The binder covers a surface near the N-terminus of an archaeal DUF86 domain-containing protein, made up of two helices and the short loop between them. The binder is a 126-residue nanobody (VHH).

Target sequence (possibly one domain of the protein): MNLKDLIREVIERGIYYEGAIILKSLAEKLHDIEKGEGDCGIIEAFEIGLLLGSLRNHLFYDEYIKLENLVLDSIEKCLLRKK

Starting nanobody: EVQLQASGGGLVQAGGSLRLSCAASGRTDSIFNVAWFRQAPGKEREFVTAIILIFGSSSYTDSVKGRFTISRDNAKNTVYLEMNSLKPEDTAVYYCATRVGKRIRFVTKPEDYDYWGQGTQVTVSS

A model of the two together, with the target as the first chain:
Amino acid sequence: MNLKDLIREVIERGIYYEGAIILKSLAEKLHDIEKGEGDCGIIEAFEIGLLLGSLRNHLFYDEYIKLENLVLDSIEKCLLRKK
Amino acid sequence: EVQLQASGGGLVQAGGSLRLSCAASGRTDSIFNVAWFRQAPGKEREFVTAIILIFGSSSYTDSVKGRFTISRDNAKNTVYLEMNSLKPEDTAVYYCATRVGKRIRFVTKPEDYDYWGQGTQVTVSS
């Protein structure tokens, strides 16, 4: 499942605006990494981690685990690309 | 405290196209979604499509999928409905609406929407 599909699932059951803002910010960072325009250094990875952690109270457990896996996959691909 | 104005309706032959506009004014920073509904004579208002502004995600009723496209122009506080391959059964008064509250989700029932524009008539001749 990709991030776009996850966002649609979240919208189908509903999310508060504050959580939507955080999710949008995280989605933008992941999109930039996927395009090769983002950075996955220590500071950027920490910021992504903070955004992910802030979503814990806005997502169902299964949604959060799916998003965590997408984040980890994106960071791993970015780090391999820098090799 | 939100005003919506739907426009762009008219008379068109079957197979034709129209573009509707829903312009928002007032407290537009509180608008998180916009929906289009339509009402044919003697029928209840029915959901057509909606867009979630923050994500740009859209949902469509089955009968319009592939023919209608909803989009946004945040700079103009305007949402558009591009209607292609129009059919006589699309004839209706079209309304745009938004709902109050911070919970973002797709909602298809008219009673769940708080602010409504005046309708714009779309007539598709056979």

Numbering is sequential along each chain and follows no antibody scheme. At the start, the binder's CDR2 lies against the helices, meeting target Ile7, Arg8 and Ile11 on the first and Ala20, Ile21, Leu23 and Lys24 on the second. CDR3 follows the target from Ile11 through the loop (Gly14 to Tyr16) to Tyr17, which also touches Phe32 of CDR1.

All structures are predicted, and all changes in binding are computed from them rather than measured. Each round compares a variant with the parent sequence, the best design up to that point.

## Round 1: position 106

With Phe106 changed to Arg in CDR3, the binder is predicted to hold the target less firmly. Arginine gains a backbone hydrogen bond with target Ile11 and a salt bridge with Glu12, but gives up the ring's packing against Ile11. The polar gains apparently do not repay the lost nonpolar contact, and Phe106 stays.

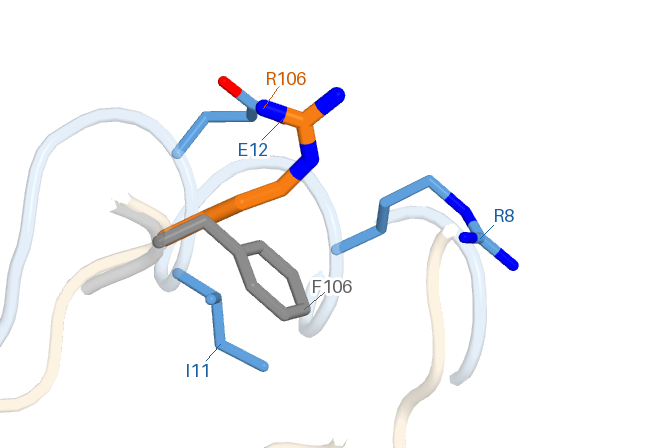
Phe106 to Arg, with the old side chain in gray, the new one in orange, and target Arg8, Ile11 and Glu12 in blue. The close-ups each come from a single predicted structure, whose polar contacts are dashed; some don't hold up in repeat predictions, and the text doesn't count them.

## Round 2: position 55

Phe55 to Tyr in CDR2, set against the parent sequence, leaves the predicted advantage with the parent. Phenylalanine sits among target Ile7, Ile11, Ala20, Leu23 and Lys24. Tyrosine adds a hydrogen bond to the Ala20 backbone but loses Leu23, suggesting that a hydroxyl fits poorly in this largely hydrophobic site.

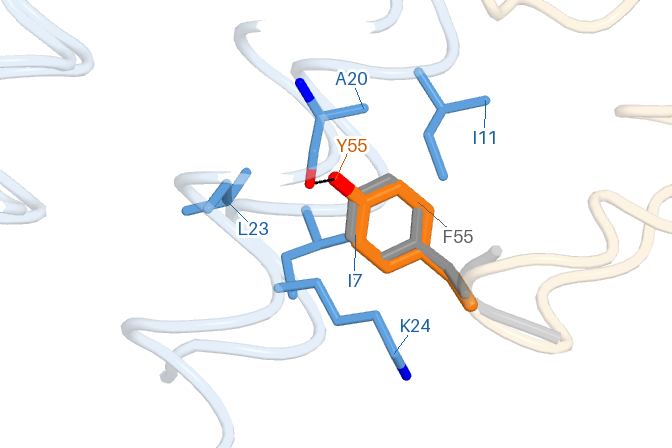
Phe55 to Tyr among target Ile7, Ile11, Ala20, Leu23 and Lys24.

## Round 3: positions 52 and 54

A CDR2 variant carrying Ile52 to Leu and Ile54 to Phe is compared with the parent sequence, and its computed binding is far worse. In the parent, Ile52 touches target Ile11, and Ile54 rests on target Ala20, Ile21 and Lys24. The variant cannot be placed reliably. The new shapes may not fit, but neither substitution can be blamed alone, and both are dropped.

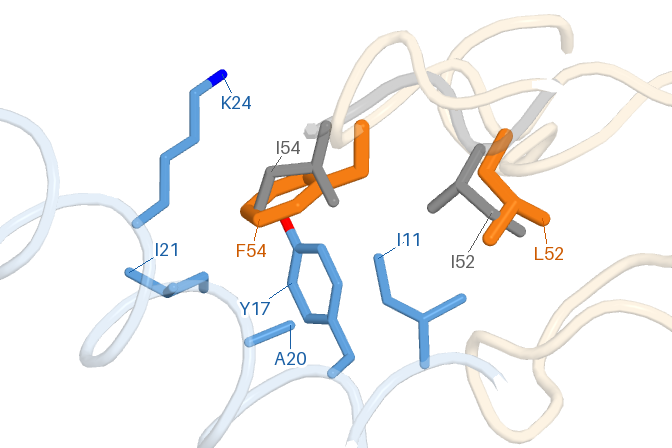
Ile52 to Leu and Ile54 to Phe, with target Ile11, Tyr17, Ala20, Ile21 and Lys24.

## Round 4: position 105

With Arg105 changed to Gly in CDR3, the modelled hold on the target is weaker. Arginine lies against target Gly14, whereas glycine only grazes Ile11 and Gly14. Removing the side chain probably costs packing and may make CDR3 more flexible. The parent sequence is retained.

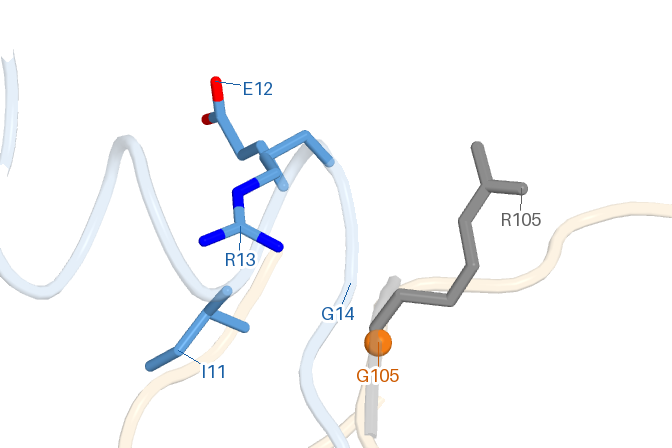
Arg105 to Gly beside target Ile11, Glu12, Arg13 and Gly14.

## Round 5: positions 57 and 105

Ser57 to Ile in CDR2 and Arg105 to Lys in CDR3 together give the variant the predicted advantage over the parent sequence. Serine scarcely reaches target Ile7 and Ile11, while the larger, nonpolar isoleucine settles against both. Lysine keeps the contact with target Gly14 and adds Arg13. Either substitution could be responsible, and both are carried forward.

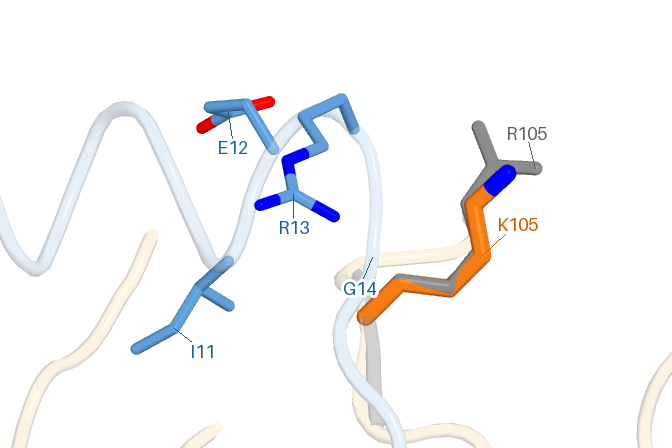
Arg105 to Lys beside target Ile11, Glu12, Arg13 and Gly14.

## Round 6: position 106

The Phe106 to Ser variant is assessed against the new parent sequence, and its predicted binding is far worse. No dependable pose emerges. Serine is small and polar, so it presumably cannot cover target Ile11 as the ring does. The substitution is discarded.

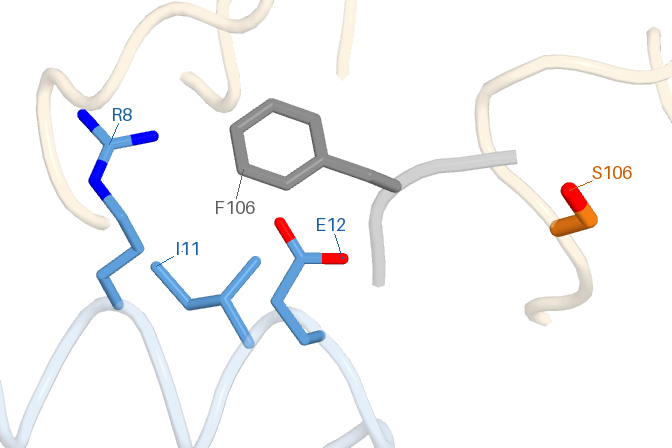
Phe106 to Ser, with the variant laid onto the earlier design's pose near target Arg8, Ile11 and Glu12.

## Round 7: position 103

With Arg103 changed to Met in CDR3, the binder is expected to hold the target more firmly. Arginine hydrogen bonds to the backbone of target Arg13 and touches Gly14 and Tyr16. Methionine forgoes that bond but lies along Gly14, Ile15 and Tyr16, and binder Lys102 gains a salt bridge with target Glu18. A flexible nonpolar chain seems to suit this loop, and Met103 joins the parent sequence.

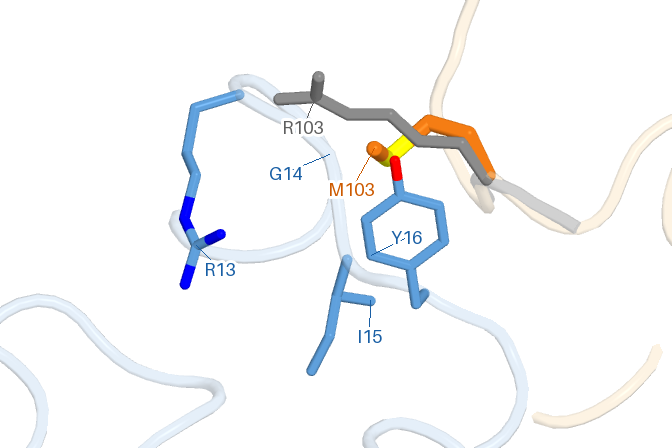
Arg103 to Met alongside target Arg13, Gly14, Ile15 and Tyr16.

## Round 8: positions 55 and 106

Phe55 to Leu combined with Phe106 to Arg leaves a large predicted advantage with the parent sequence. Both rings normally touch target Ile11, and Phe55 also spans the two helices. Without them, the binder's placement is uncertain. Arg106 is already unfavorable alone in round 1, so the cost of Leu55 cannot be separated out. Neither is kept.

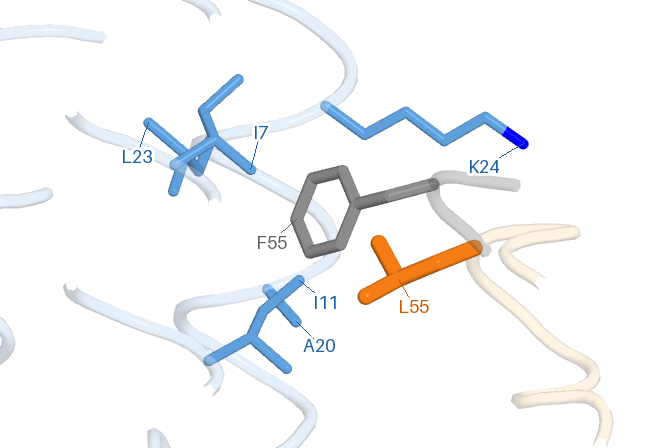
Phe55 to Leu among target Ile7, Ile11, Ala20, Leu23 and Lys24.

## Round 9: position 105

The Lys105 to Gln variant is judged about equivalent to the parent sequence in computed binding. Lysine touches only target Gly14 in this comparison, while glutamine contacts Arg13 and Gly14 and hydrogen bonds to the backbone of Glu12 and Arg13. Binder Phe106 gains a backbone bond with target Ile11, and binder Ile54 loses one to target Lys24. The exchange brings no clear benefit, so Lys105 stays.

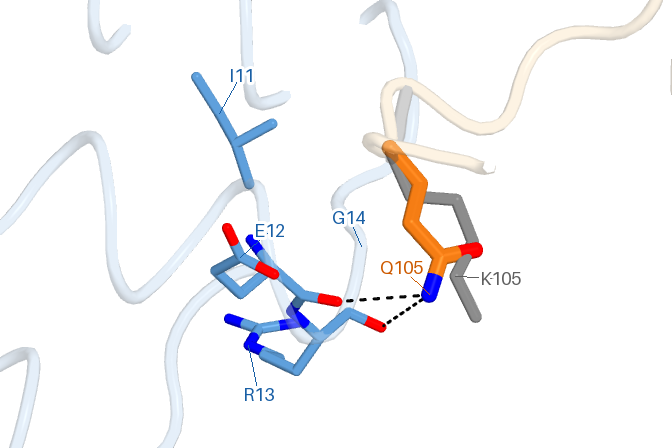
Lys105 to Gln beside target Ile11, Glu12, Arg13 and Gly14.

## Round 10: position 58

With Ser58 changed to Asp in CDR2, the binder is predicted to hold the target about as firmly. The backbone hydrogen bond to target Arg8 persists, aspartate adds a salt bridge to the same residue, and binder Lys105 reaches target Arg13. The cost of stripping water from the charges may offset their attraction. Ser58 is retained.

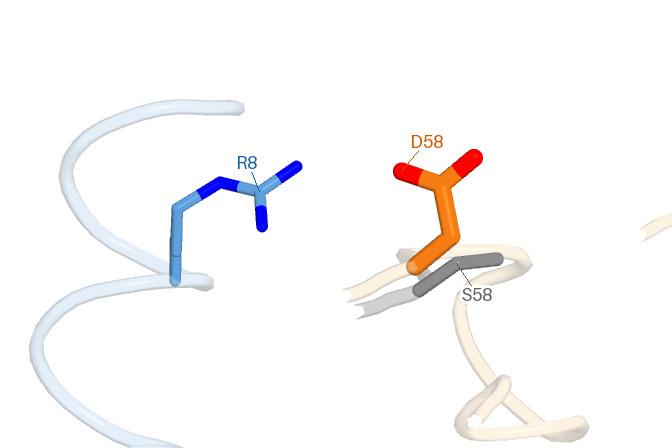
Ser58 to Asp next to target Arg8.

## Round 11: position 104

Ile104 to Phe in CDR3, set against the parent sequence, gives the parent a wide computed advantage. The backbone hydrogen bond with target Ile15 survives, but side-chain packing shifts from Ile15 and Tyr17 to Tyr17 and Ala20. Binder Lys102 also loses its salt bridge with target Glu18. The ring may be too bulky to nestle against the loop, and Ile104 stays.

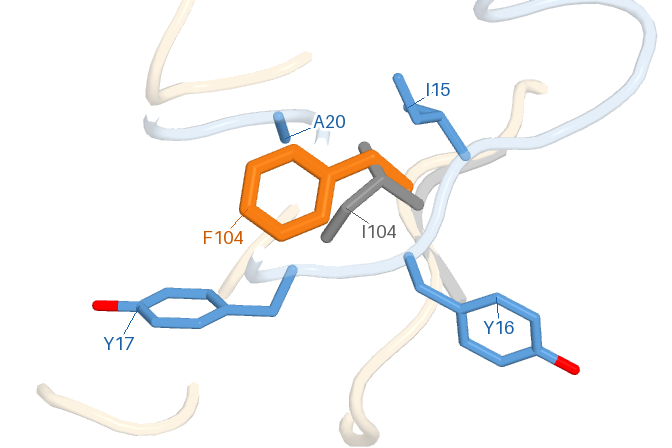
Ile104 to Phe with target Ile15, Tyr16, Tyr17 and Ala20.

## Round 12: position 32

The Phe32 to Leu variant in CDR1 is compared with the parent sequence, and its modelled binding is about the same. Leucine only brushes target Tyr17, where the ring rests against it. Binder Lys105 gains contact with target Arg13, and binder Lys102 loses its salt bridge with target Glu18. Neither the ring nor that bridge appears essential, though the parent is unchanged.

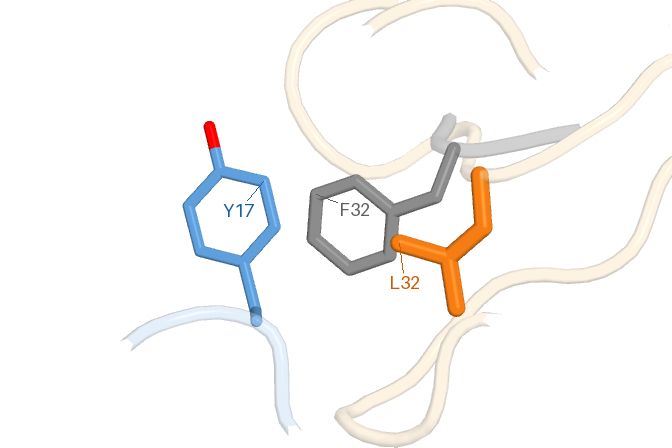
Phe32 to Leu next to target Tyr17.

## Round 13: position 106

With Phe106 changed to Met, the predicted hold on the target is firmer. Methionine keeps the packing against target Ile11 and adds a backbone hydrogen bond with it. Arginine in round 1 makes that bond too, so remaining nonpolar may be what distinguishes methionine. Elsewhere, binder Ile57 gains contact with target Arg8 and binder Lys105 with target Glu12 and Arg13, while binder Ile54 loses its bond to target Lys24. Met106 is carried forward.

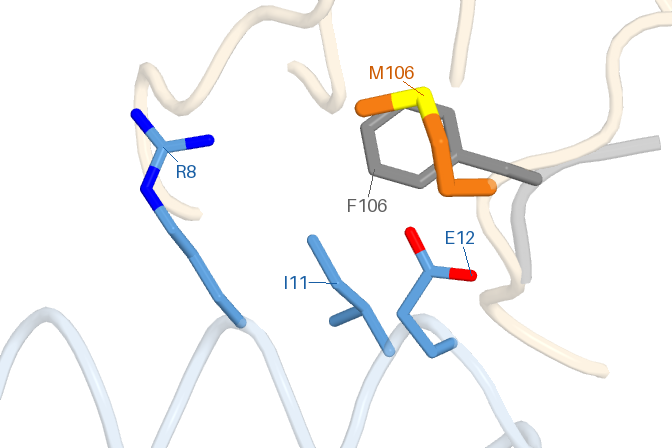
Phe106 to Met near target Arg8, Ile11 and Glu12.

## Round 14: positions 99 and 107

Arg99 to Ile with Val107 to Ser, both in CDR3, leaves the predicted advantage with the parent sequence. Neither position touches the target consistently before or after, although binder Lys105 loses contact with target Glu12. The contacts explain little here, and an effect on the shape of CDR3 is only a possibility. Both substitutions are dropped.

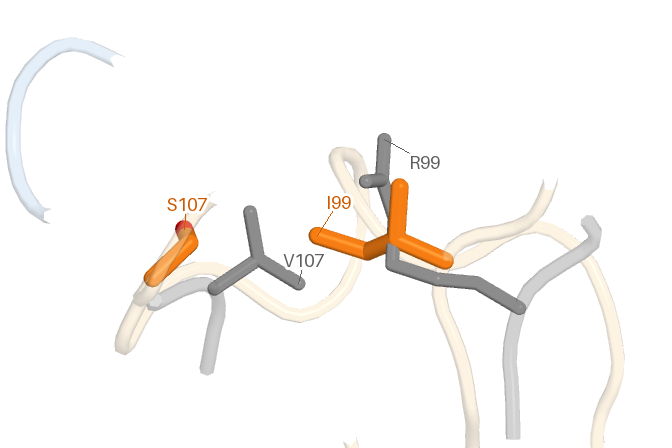
Arg99 to Ile and Val107 to Ser, with no target residue close enough to be drawn.

## Round 15: position 55

The Phe55 to Glu variant is assessed against the parent sequence, and its computed binding is far worse. Glutamate leaves the ring's site for target Leu3, Lys4, Ile7 and His31, hydrogen bonding to the last. The binder shifts as well: its Phe32 meets target Ala20, Ile21 and Lys24, its Ile54 loses target Ile21, and its Ile57 loses target Ile7 and Ile11. The hydrophobic site probably cannot accommodate a charge, and Phe55 stays.

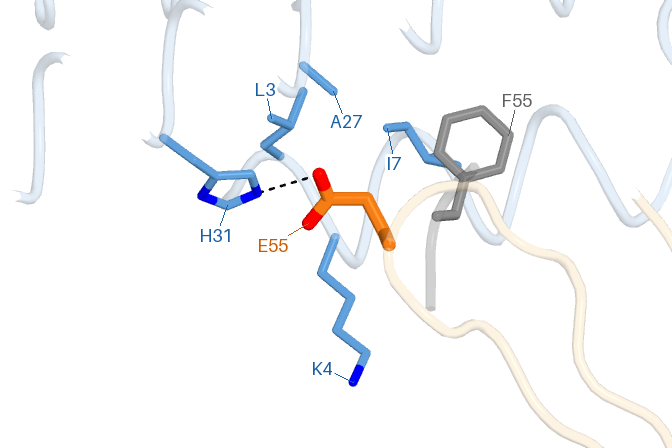
Phe55 to Glu, with the old binder laid onto the new pose near target Leu3, Lys4, Ile7, Ala27 and His31.

## Round 16: position 58

With Ser58 changed to Asp, now alongside Met106, the binder is expected to hold the target about as firmly as the parent sequence does. Aspartate again adds a salt bridge to the backbone bond with target Arg8, while binder Lys102 loses its packing against target Tyr17. The substitution is not adopted.

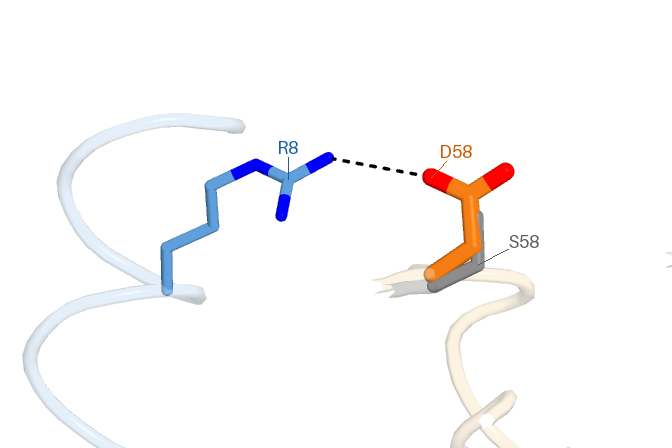
Ser58 to Asp beside target Arg8.

## Round 17: position 104

Ile104 to Phe, set against the parent sequence that now carries Met106, leaves the parent far ahead in predicted binding. The ring again trades packing against target Ile15 for Ala20. Binder Ile54 regains its bond to target Lys24, but binder Lys102 and Met106 lose packing against target Tyr17 and Ile11, respectively. The repeated result points to a poor fit for the ring itself, and Ile104 is kept.

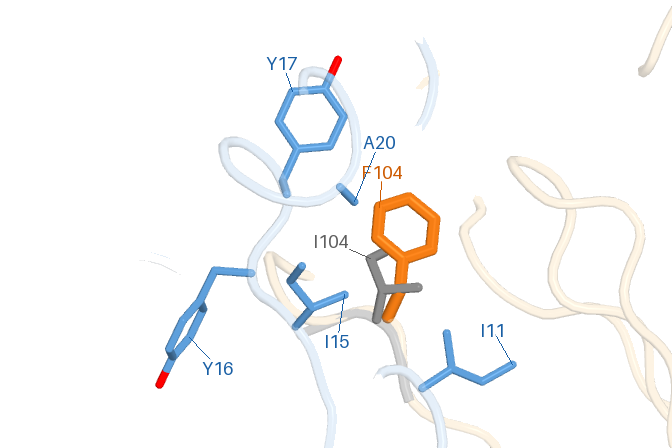
Ile104 to Phe with target Ile11, Ile15, Tyr16, Tyr17 and Ala20.

## Round 18: position 114

The Asp114 to Gln variant in CDR3 is judged about equivalent to the parent sequence in modelled binding. Neither residue makes lasting contact with the target. Binder Ile54 regains its bond to target Lys24 and binder Met106 loses packing against target Ile11, a caution against reading much into any single contact. Asp114 remains.

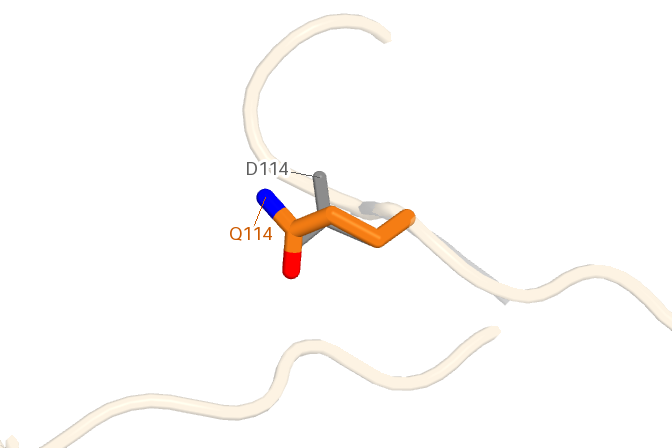
Asp114 to Gln, with no target residue near enough to be drawn.

## Round 19: positions 58 and 114

With Ser58 to Asp and Asp114 to Gln combined, the predicted hold on the target is about unchanged. Asp58 keeps the backbone bond and forms the salt bridge with target Arg8, while Gln114 stays out of steady contact. Two separately neutral substitutions are also neutral together, and neither is kept.

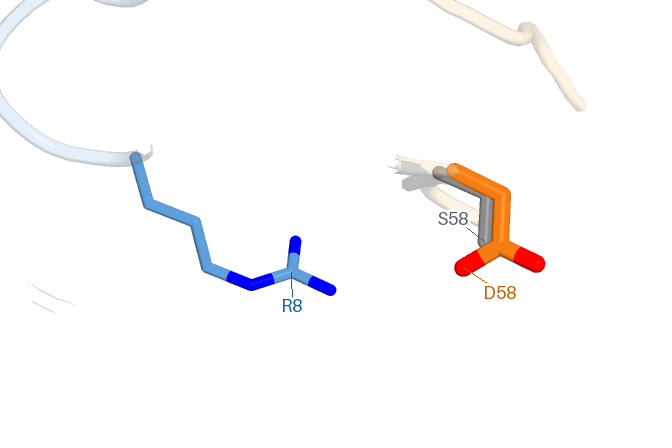
Ser58 to Asp with target Arg8.

## The resulting design

The best design is the variant from round 13, which differs from the start by Ser57 to Ile, Arg103 to Met, Arg105 to Lys and Phe106 to Met. Its predicted binding is far better than that of the starting nanobody, and its interface is modelled with confidence.

Final nanobody: EVQLQASGGGLVQAGGSLRLSCAASGRTDSIFNVAWFRQAPGKEREFVTAIILIFGISSYTDSVKGRFTISRDNAKNTVYLEMNSLKPEDTAVYYCATRVGKMIKMVTKPEDYDYWGQGTQVTVSS

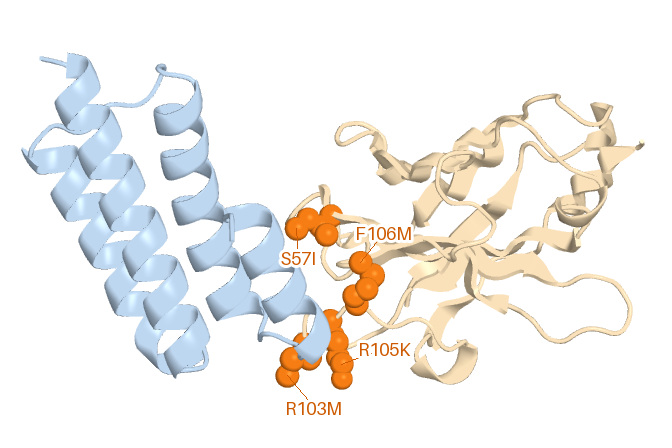
The whole final complex, with the target in pale blue, the binder in pale orange, and the side chains that differ from the start as orange spheres.

## What the predictions favor

The predictions favor well-fitted nonpolar side chains over the helices and loop, supported by backbone hydrogen bonds. In CDR2, Phe55 spans the hydrophobic site between the target helices and outperforms both Tyr and Glu. Ile52 and Ile54 flank it and are best left in place on present evidence. Ile57 extends the cover over target Ile7 and Ile11, although its benefit is seen only together with Lys105.

In CDR3, the backbones of Lys102, Ile104 and Met106 pair with those of target Tyr17, Ile15 and Ile11, respectively. Methionine is the preferred side chain among those tried at binder positions 103 and 106, and isoleucine is strongly preferred to phenylalanine at 104. Position 105 accepts a long polar residue, Lys or Gln, while Gly does worse than the original Arg.

The changes to avoid are a hydroxyl or negative charge at binder position 55, Ser or Arg at 106, a bulky ring at 104, and the paired replacements tried at 52 and 54 or at 99 and 107. Leu32, Asp58 and Gln114 are tolerated without gain. On this surface, an added salt bridge or hydrogen bond is not by itself enough to improve predicted binding, whereas every improvement comes with more extensive packing.